Designing a nanobody against ABC transporter arginine-binding protein 1

The target, from Pseudomonadota, is ABC transporter arginine-binding protein 1: MIVAGMTPTPEREKRISFSQPVTAFGPGLVVRDDNKKVYRSQQDLKGDIVGTMTGTDYTQALIKSGIPKEVKVYDSPADMMHDLSLGRIAAGMNDYPVMKYHEKSGAYKGMHVVDGYKPEHIAPMAFGVKKGNDKLLADINTALTAMKADGTLQKIKAKWGMP

The starting nanobody, numbered sequentially along its chain, is: QVQLVESGGGLVQAGGSLRLSCAASGSIVKIYRMGWYRQAPGKQRELVAVILDDGTAIYADSVEGRSTISSDNAKNTVYLQLSSLKPEDTAVYYCNAFAQLAPDTGGPKHYWGQGTQVTVSS

Folding the sequences together gives this model.
Amino acid sequence: MIVAGMTPTPEREKRISFSQPVTAFGPGLVVRDDNKKVYRSQQDLKGDIVGTMTGTDYTQALIKSGIPKEVKVYDSPADMMHDLSLGRIAAGMNDYPVMKYHEKSGAYKGMHVVDGYKPEHIAPMAFGVKKGNDKLLADINTALTAMKADGTLQKIKAKWGMP
Amino acid sequence: QVQLVESGGGLVQAGGSLRLSCAASGSIVKIYRMGWYRQAPGKQRELVAVILDDGTAIYADSVEGRSTISSDNAKNTVYLQLSSLKPEDTAVYYCNAFAQLAPDTGGPKHYWGQGTQVTVSS
């Protein structure tokens, strides 16, 4: 079994073997269209009520930073986006590729992903396979190497807004 | 509800030392960072020093090398030792905690003390 889009962690590596990284992402920000504040870095969240997702390293870093006026932590992206649309938070923080996917699909009405935000944290994303399935892992890595060499991976990344 | 109580402010001569303390009391679930900001007349409030829940200390450049922040987590108290004081250090010093009071209040936010005056004379 292959699991795509997975960040390697020591806990996960007890049961899962990971391919070479496909890409590396950090969090992005989604804001209402009427929010004209420029967000270039985490420092620009100073004074804002910021929504973010439970169980992420960047949520812990944001809390420890003390930069936002308040941090609201959500279990559900839909709940966060609802509060954003109502003005209860100034910005929502989530995985950049997840938010870009929803933005491109037209799911965000009156809201957009911030361009040019540089996160403090970037995490690798890789394919995971059941630990011990070395043949499948080797096949995946061979395919990734070939796709990097012929430009296919770069084209896919560009199509989906991935770094 | 949270109450932050500062002590240790006052008048001190340049080159002297001061020890500020701040105790947090109330219905606190967790304090993520706690420390000190200051505001001089006509200026914006600025960071002085904070200590994180893992013991990591963060200092503003203006006090690095002449300040030490420490904590007594059992008492929810932080201490700031300032030495080699300068007239530029004259300000109201505010205790700050980034803390969560109850699980269903959404998440941590900033709480502030009422401030203690520090005046450094020439």

All structures and binding outcomes described here are computed predictions, not measurements.

What does P108S do to the starting design, the first incumbent? Pro108, in the binder's CDR3, rests against the target's Ile63 and makes a backbone hydrogen bond with its Val71. Predicted affinity is far lower, and the variant has no reliable docking position. Serine can offer the same backbone bond, so the likely problem is a small polar side chain facing the hydrophobic Ile63, perhaps along with a looser loop.

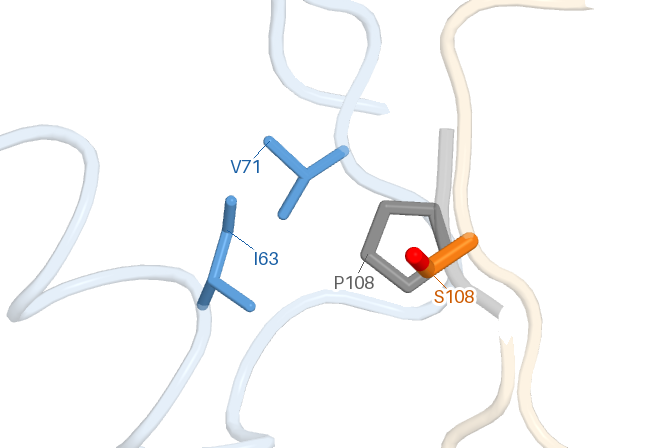
P108S is laid onto the earlier pose beside Ile63 and Val71, with the old side chain gray, the new one orange and target residues blue. The close-ups each come from a single predicted structure, whose polar contacts are dashed; the description keeps to bonds found in a majority of the models.

How does G107A fare next door? The binder's Gly107 only grazes Glu70 and Val71 on a target strand. The modelled interface deteriorates sharply, and no convincing complex forms. Such faint contacts do not explain the loss. The loop may need a backbone shape that glycine adopts easily, or may lack room for a methyl group.

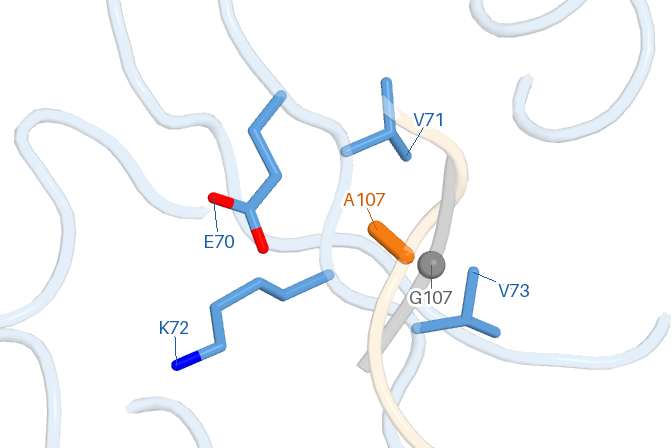
G107A is laid onto the earlier pose near the target's Glu70, Val71, Lys72 and Val73.

What happens with Y32L, in CDR1? The binder's Tyr32 leans on Ile63, which belongs to a target helix. Predicted affinity is much lower, and the binder's placement becomes uncertain. Leucine is hydrophobic too, which suggests that this position needs the reach and flat face of an aromatic ring.

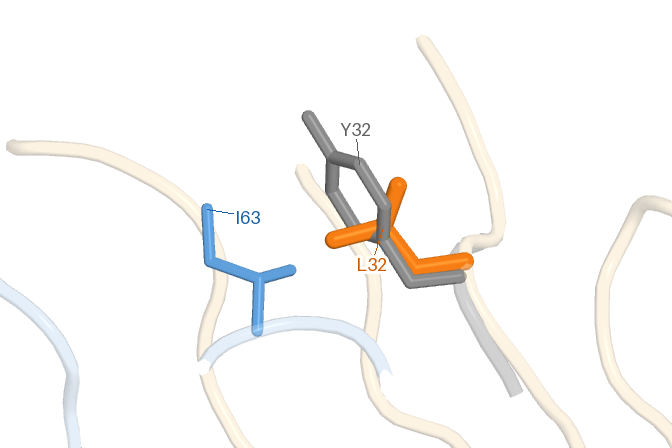
Y32L is laid onto the earlier pose next to the target's Ile63.

What comes of the double mutation D54K/P108E? Asp54, in CDR2, forms a salt bridge with the target's Lys64, while Pro108 meets Ile63 and the Val71 backbone. The modelled interface deteriorates severely, leaving no trustworthy pose. Either mutation could be responsible, since one puts a positive charge near a lysine and the other brings a carboxylate to a hydrophobic spot.

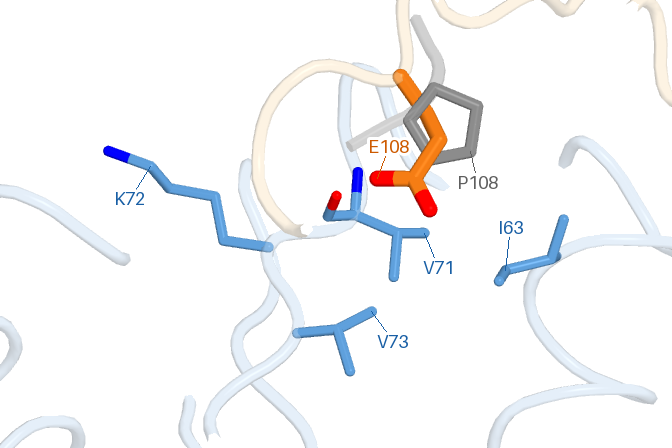
P108E is laid onto the earlier pose with the target's Ile63, Val71, Lys72 and Val73.

Where does Y32F/P108V lead? Both original residues touch the target's Ile63, and Pro108 also has its backbone bond to Val71. Predicted affinity is higher, and this variant becomes the incumbent. Phe32 and Val108 preserve those contacts, and the binder's Leu52 now meets the target's Lys64. Phenylalanine keeps the ring without the hydroxyl, while valine is nonpolar and suits an extended backbone. Both plausibly fit around Ile63, but this round cannot divide the credit.

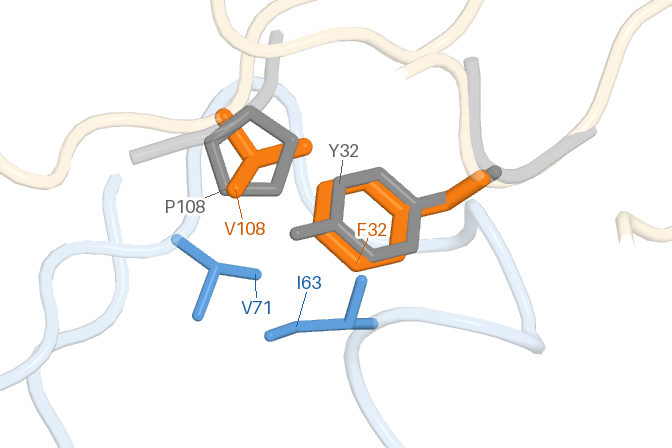
Y32F and P108V are shown with the target's Ile63 and Val71.

What is the effect of following this with F32W? The binder's Phe32 lies against Ile63. The modelled interface improves, so the incumbent now carries Trp32 and Val108. Tryptophan keeps Ile63 and also reaches Gln60 and Lys64 along the target helix. Its broader ring probably covers enough extra surface to outweigh a lost hydrogen bond between the binder's Arg33 and the target's Ser65 backbone.

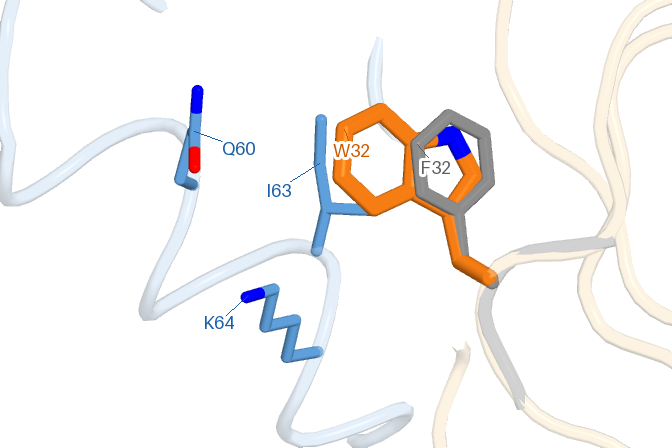
F32W is shown with the target's Gln60, Ile63 and Lys64.

How does the design respond to L52A? In the incumbent, Leu52 of CDR2 just brushes the target's Lys64. Predicted affinity is far lower. Ala52 makes no lasting contact with the target, although Arg33 regains its bond to Ser65. The lost contact seems too light to explain this, so leucine's bulk may also support neighbouring binder side chains.

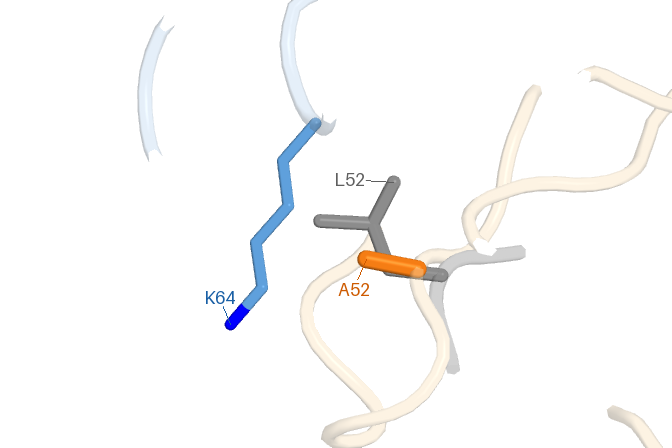
L52A is shown beside the target's Lys64.

What about H110T, in CDR3? The binder's His110 sits against a target loop, hydrogen bonding to the backbone of Gly66 and Pro68 and touching Gly66 and Lys69. The modelled interface deteriorates badly, with no dependable binding arrangement. Threonine is short and branched, and probably cannot reproduce the ring's combination of bonding and close fit.

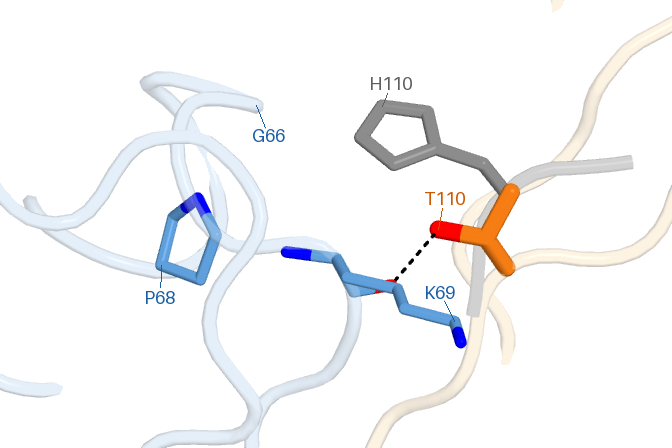
H110T is shown with the target's Gly66, Pro68 and Lys69.

What follows from R33A/D53N? The binder's Arg33 hydrogen bonds to the target's Lys64 backbone and lies across Ser65 and Gly66, while Asp53 forms a salt bridge with Lys64 in the incumbent. Predicted affinity is much lower, and the complex cannot be placed with confidence. The pair removes a long hydrogen bond donor and a negative charge from around the end of the helix. Either loss could matter, and their effects are not separated.

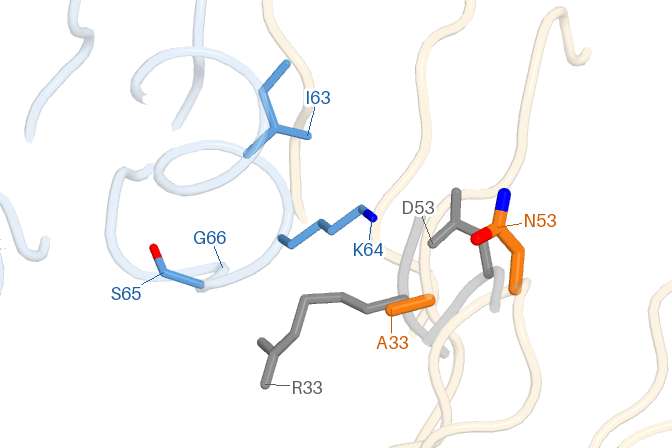
R33A and D53N are laid onto the earlier pose near the target's Ile63, Lys64, Ser65 and Gly66.

How does L52N turn out? The binder's Leu52 again starts from its light touch on Lys64. A steep deterioration of the modelled interface follows, and the docking is unreliable. Asparagine is close to leucine in size but polar. Taken with the alanine result, this suggests that the position needs both bulk and hydrophobicity.

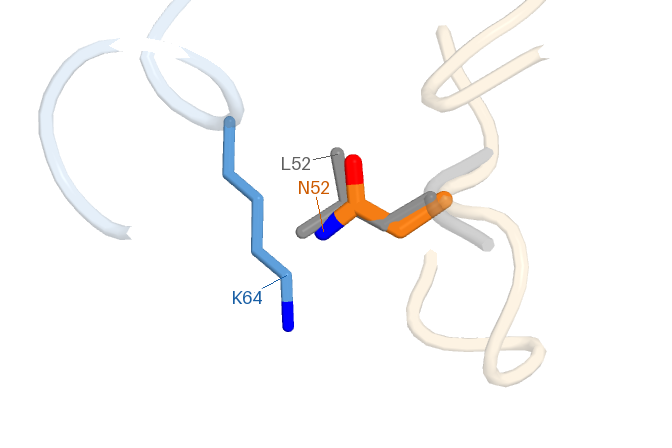
L52N is laid onto the earlier pose beside the target's Lys64.

What does V29F bring? Val29, in CDR1, has no persistent contact with the target. Predicted affinity is far lower, and no credible pose emerges. Interface contacts offer no explanation. One possibility is that the larger ring disturbs the loop that presents Trp32 and Arg33.

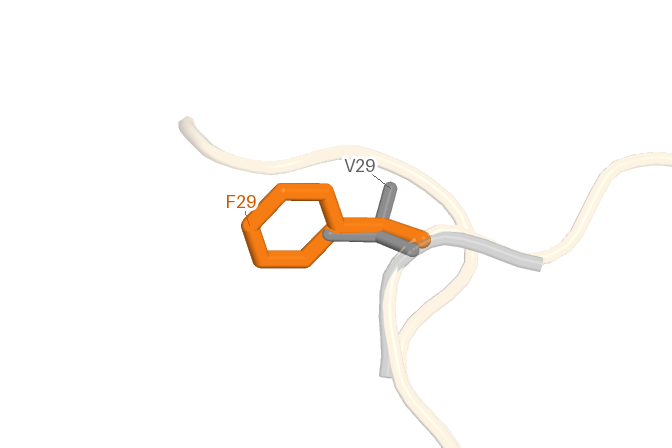
V29F is laid onto the earlier pose, with no target residue close enough to be drawn.

What is the result of H110N? The binder's His110 bonds to the backbone of Gly66 and Pro68 and nestles against Gly66 and Lys69. Here the modelled interface deteriorates greatly, and the binder finds no well-defined position. Asparagine can mimic some of histidine's hydrogen bonding, but it apparently lacks the reach or ring surface this loop requires.

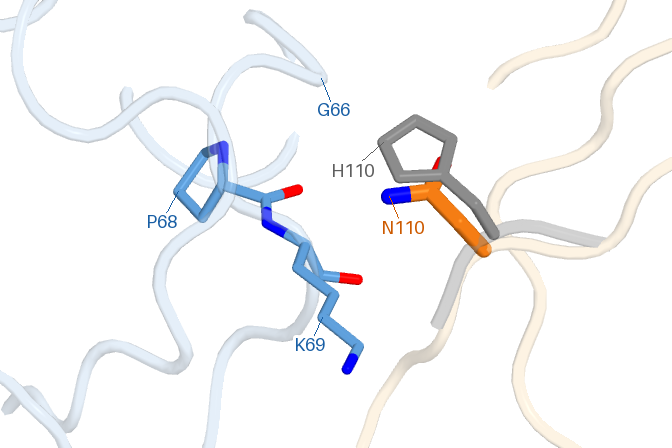
H110N is laid onto the earlier pose with the target's Gly66, Pro68 and Lys69.

How does K109S compare with the incumbent? Lys109, in CDR3, lies along the target's Glu70. Predicted affinity is lower, though the drop is milder than in the earlier losses. Ser109 only skims Lys69 and Glu70, and the Arg33 bond to Ser65 returns. The long lysine probably supplies useful contact surface, and its charge may suit the glutamate even without a modelled salt bridge.

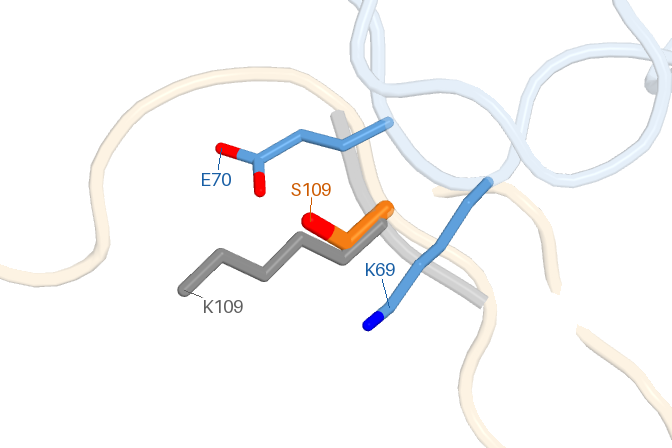
K109S is shown with the target's Lys69 and Glu70.

What happens with H110R? Histidine here provides backbone hydrogen bonds to the target's Gly66 and Pro68, plus close contact with Gly66 and Lys69. Predicted affinity is much lower. Arg110 keeps the hydrogen bonds but loses the snug contact. Elsewhere, the binder's Arg33 bonds to Ser65 again and its Gly106 gains a backbone bond with the target's Val73, yet these do not compensate. Across the three replacements, the likeliest lesson is that histidine's compact ring matters as well as its bonding.

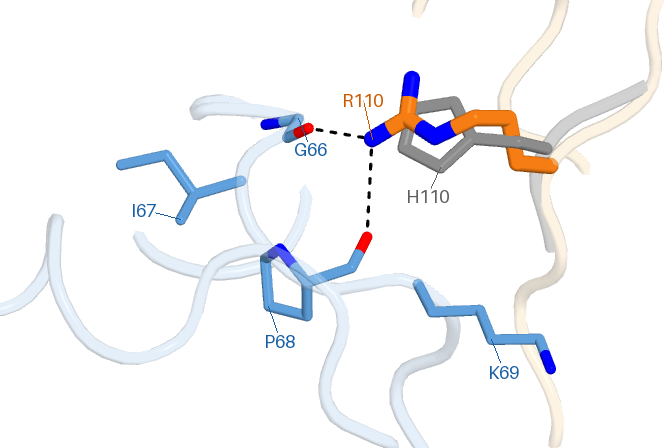
H110R is shown with the target's Gly66, Ile67, Pro68 and Lys69.

What does G106R do? Gly106, in CDR3, has only a glancing contact with the target's Glu70. The modelled interface improves, and the mutation joins the incumbent. Arg106 stretches along Lys72, Val73 and Tyr74 and makes a backbone hydrogen bond with Val73. That bond also appeared with glycine in the H110R variant, so arginine's own contribution is probably the added surface against the strand. The gain comes despite the binder's Asp104 now sitting near the like-charged Glu70.

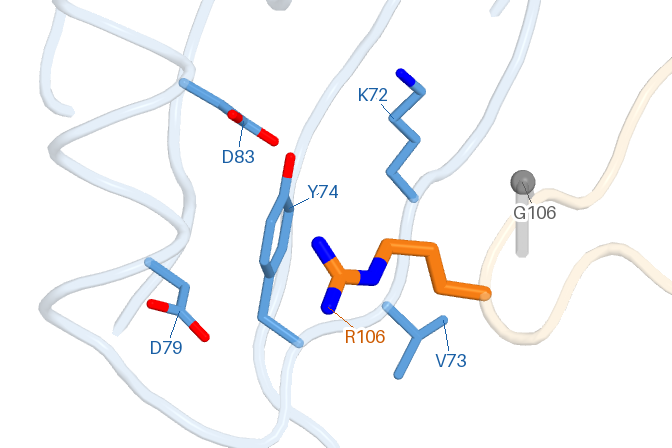
G106R is shown with the old binder laid onto the new pose, alongside the target's Lys72, Val73, Tyr74, Asp79 and Asp83.

The best design overall carries Y32W/G106R/P108V. Its predicted affinity is far higher than that of the starting nanobody, and its interface is modelled with confidence.

Its sequence is: QVQLVESGGGLVQAGGSLRLSCAASGSIVKIWRMGWYRQAPGKQRELVAVILDDGTAIYADSVEGRSTISSDNAKNTVYLQLSSLKPEDTAVYYCNAFAQLAPDTRGVKHYWGQGTQVTVSS

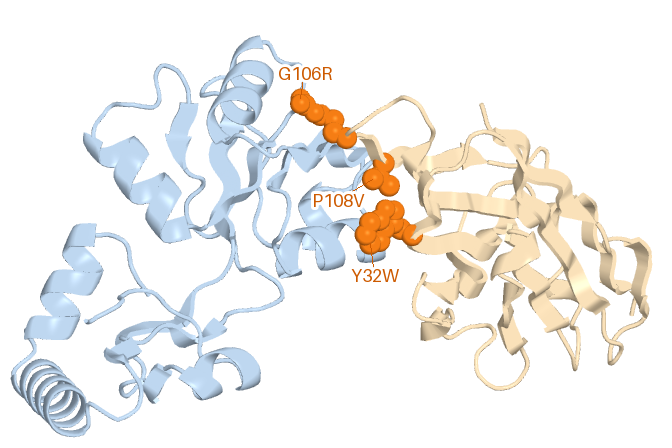
The whole final complex has the target in pale blue, the binder in pale orange and the side chains that differ from the start as orange spheres.

What does this target want from a binder? The predictions favor hydrophobic cover for its Ile63, supplied by the binder's Trp32, Phe98 and Val108. Position 32 does best with a large aromatic ring, and position 108 with a compact nonpolar residue. Around the target's Lys64 and the end of its helix, the favored design keeps Arg33 for backbone hydrogen bonds, Leu52 for hydrophobic bulk and Asp53 for a salt bridge, although Arg33 and Asp53 were only changed together.

Along the target's loop and strand, the predictions favor His110 against Gly66, Pro68 and Lys69, the long Lys109 beside Glu70, and backbone bonds from positions 108 and 106 to Val71 and Val73, with arginine at 106 adding contact. They disfavor leucine at 32, small or polar replacements at 52, serine at 108 or 109, every tested substitute for His110 and, less certainly, a charge reversal at 54 or an acid at 108. Added bulk at Val29 or Gly107 is also predicted to be costly, even though those residues make little or no contact with the target.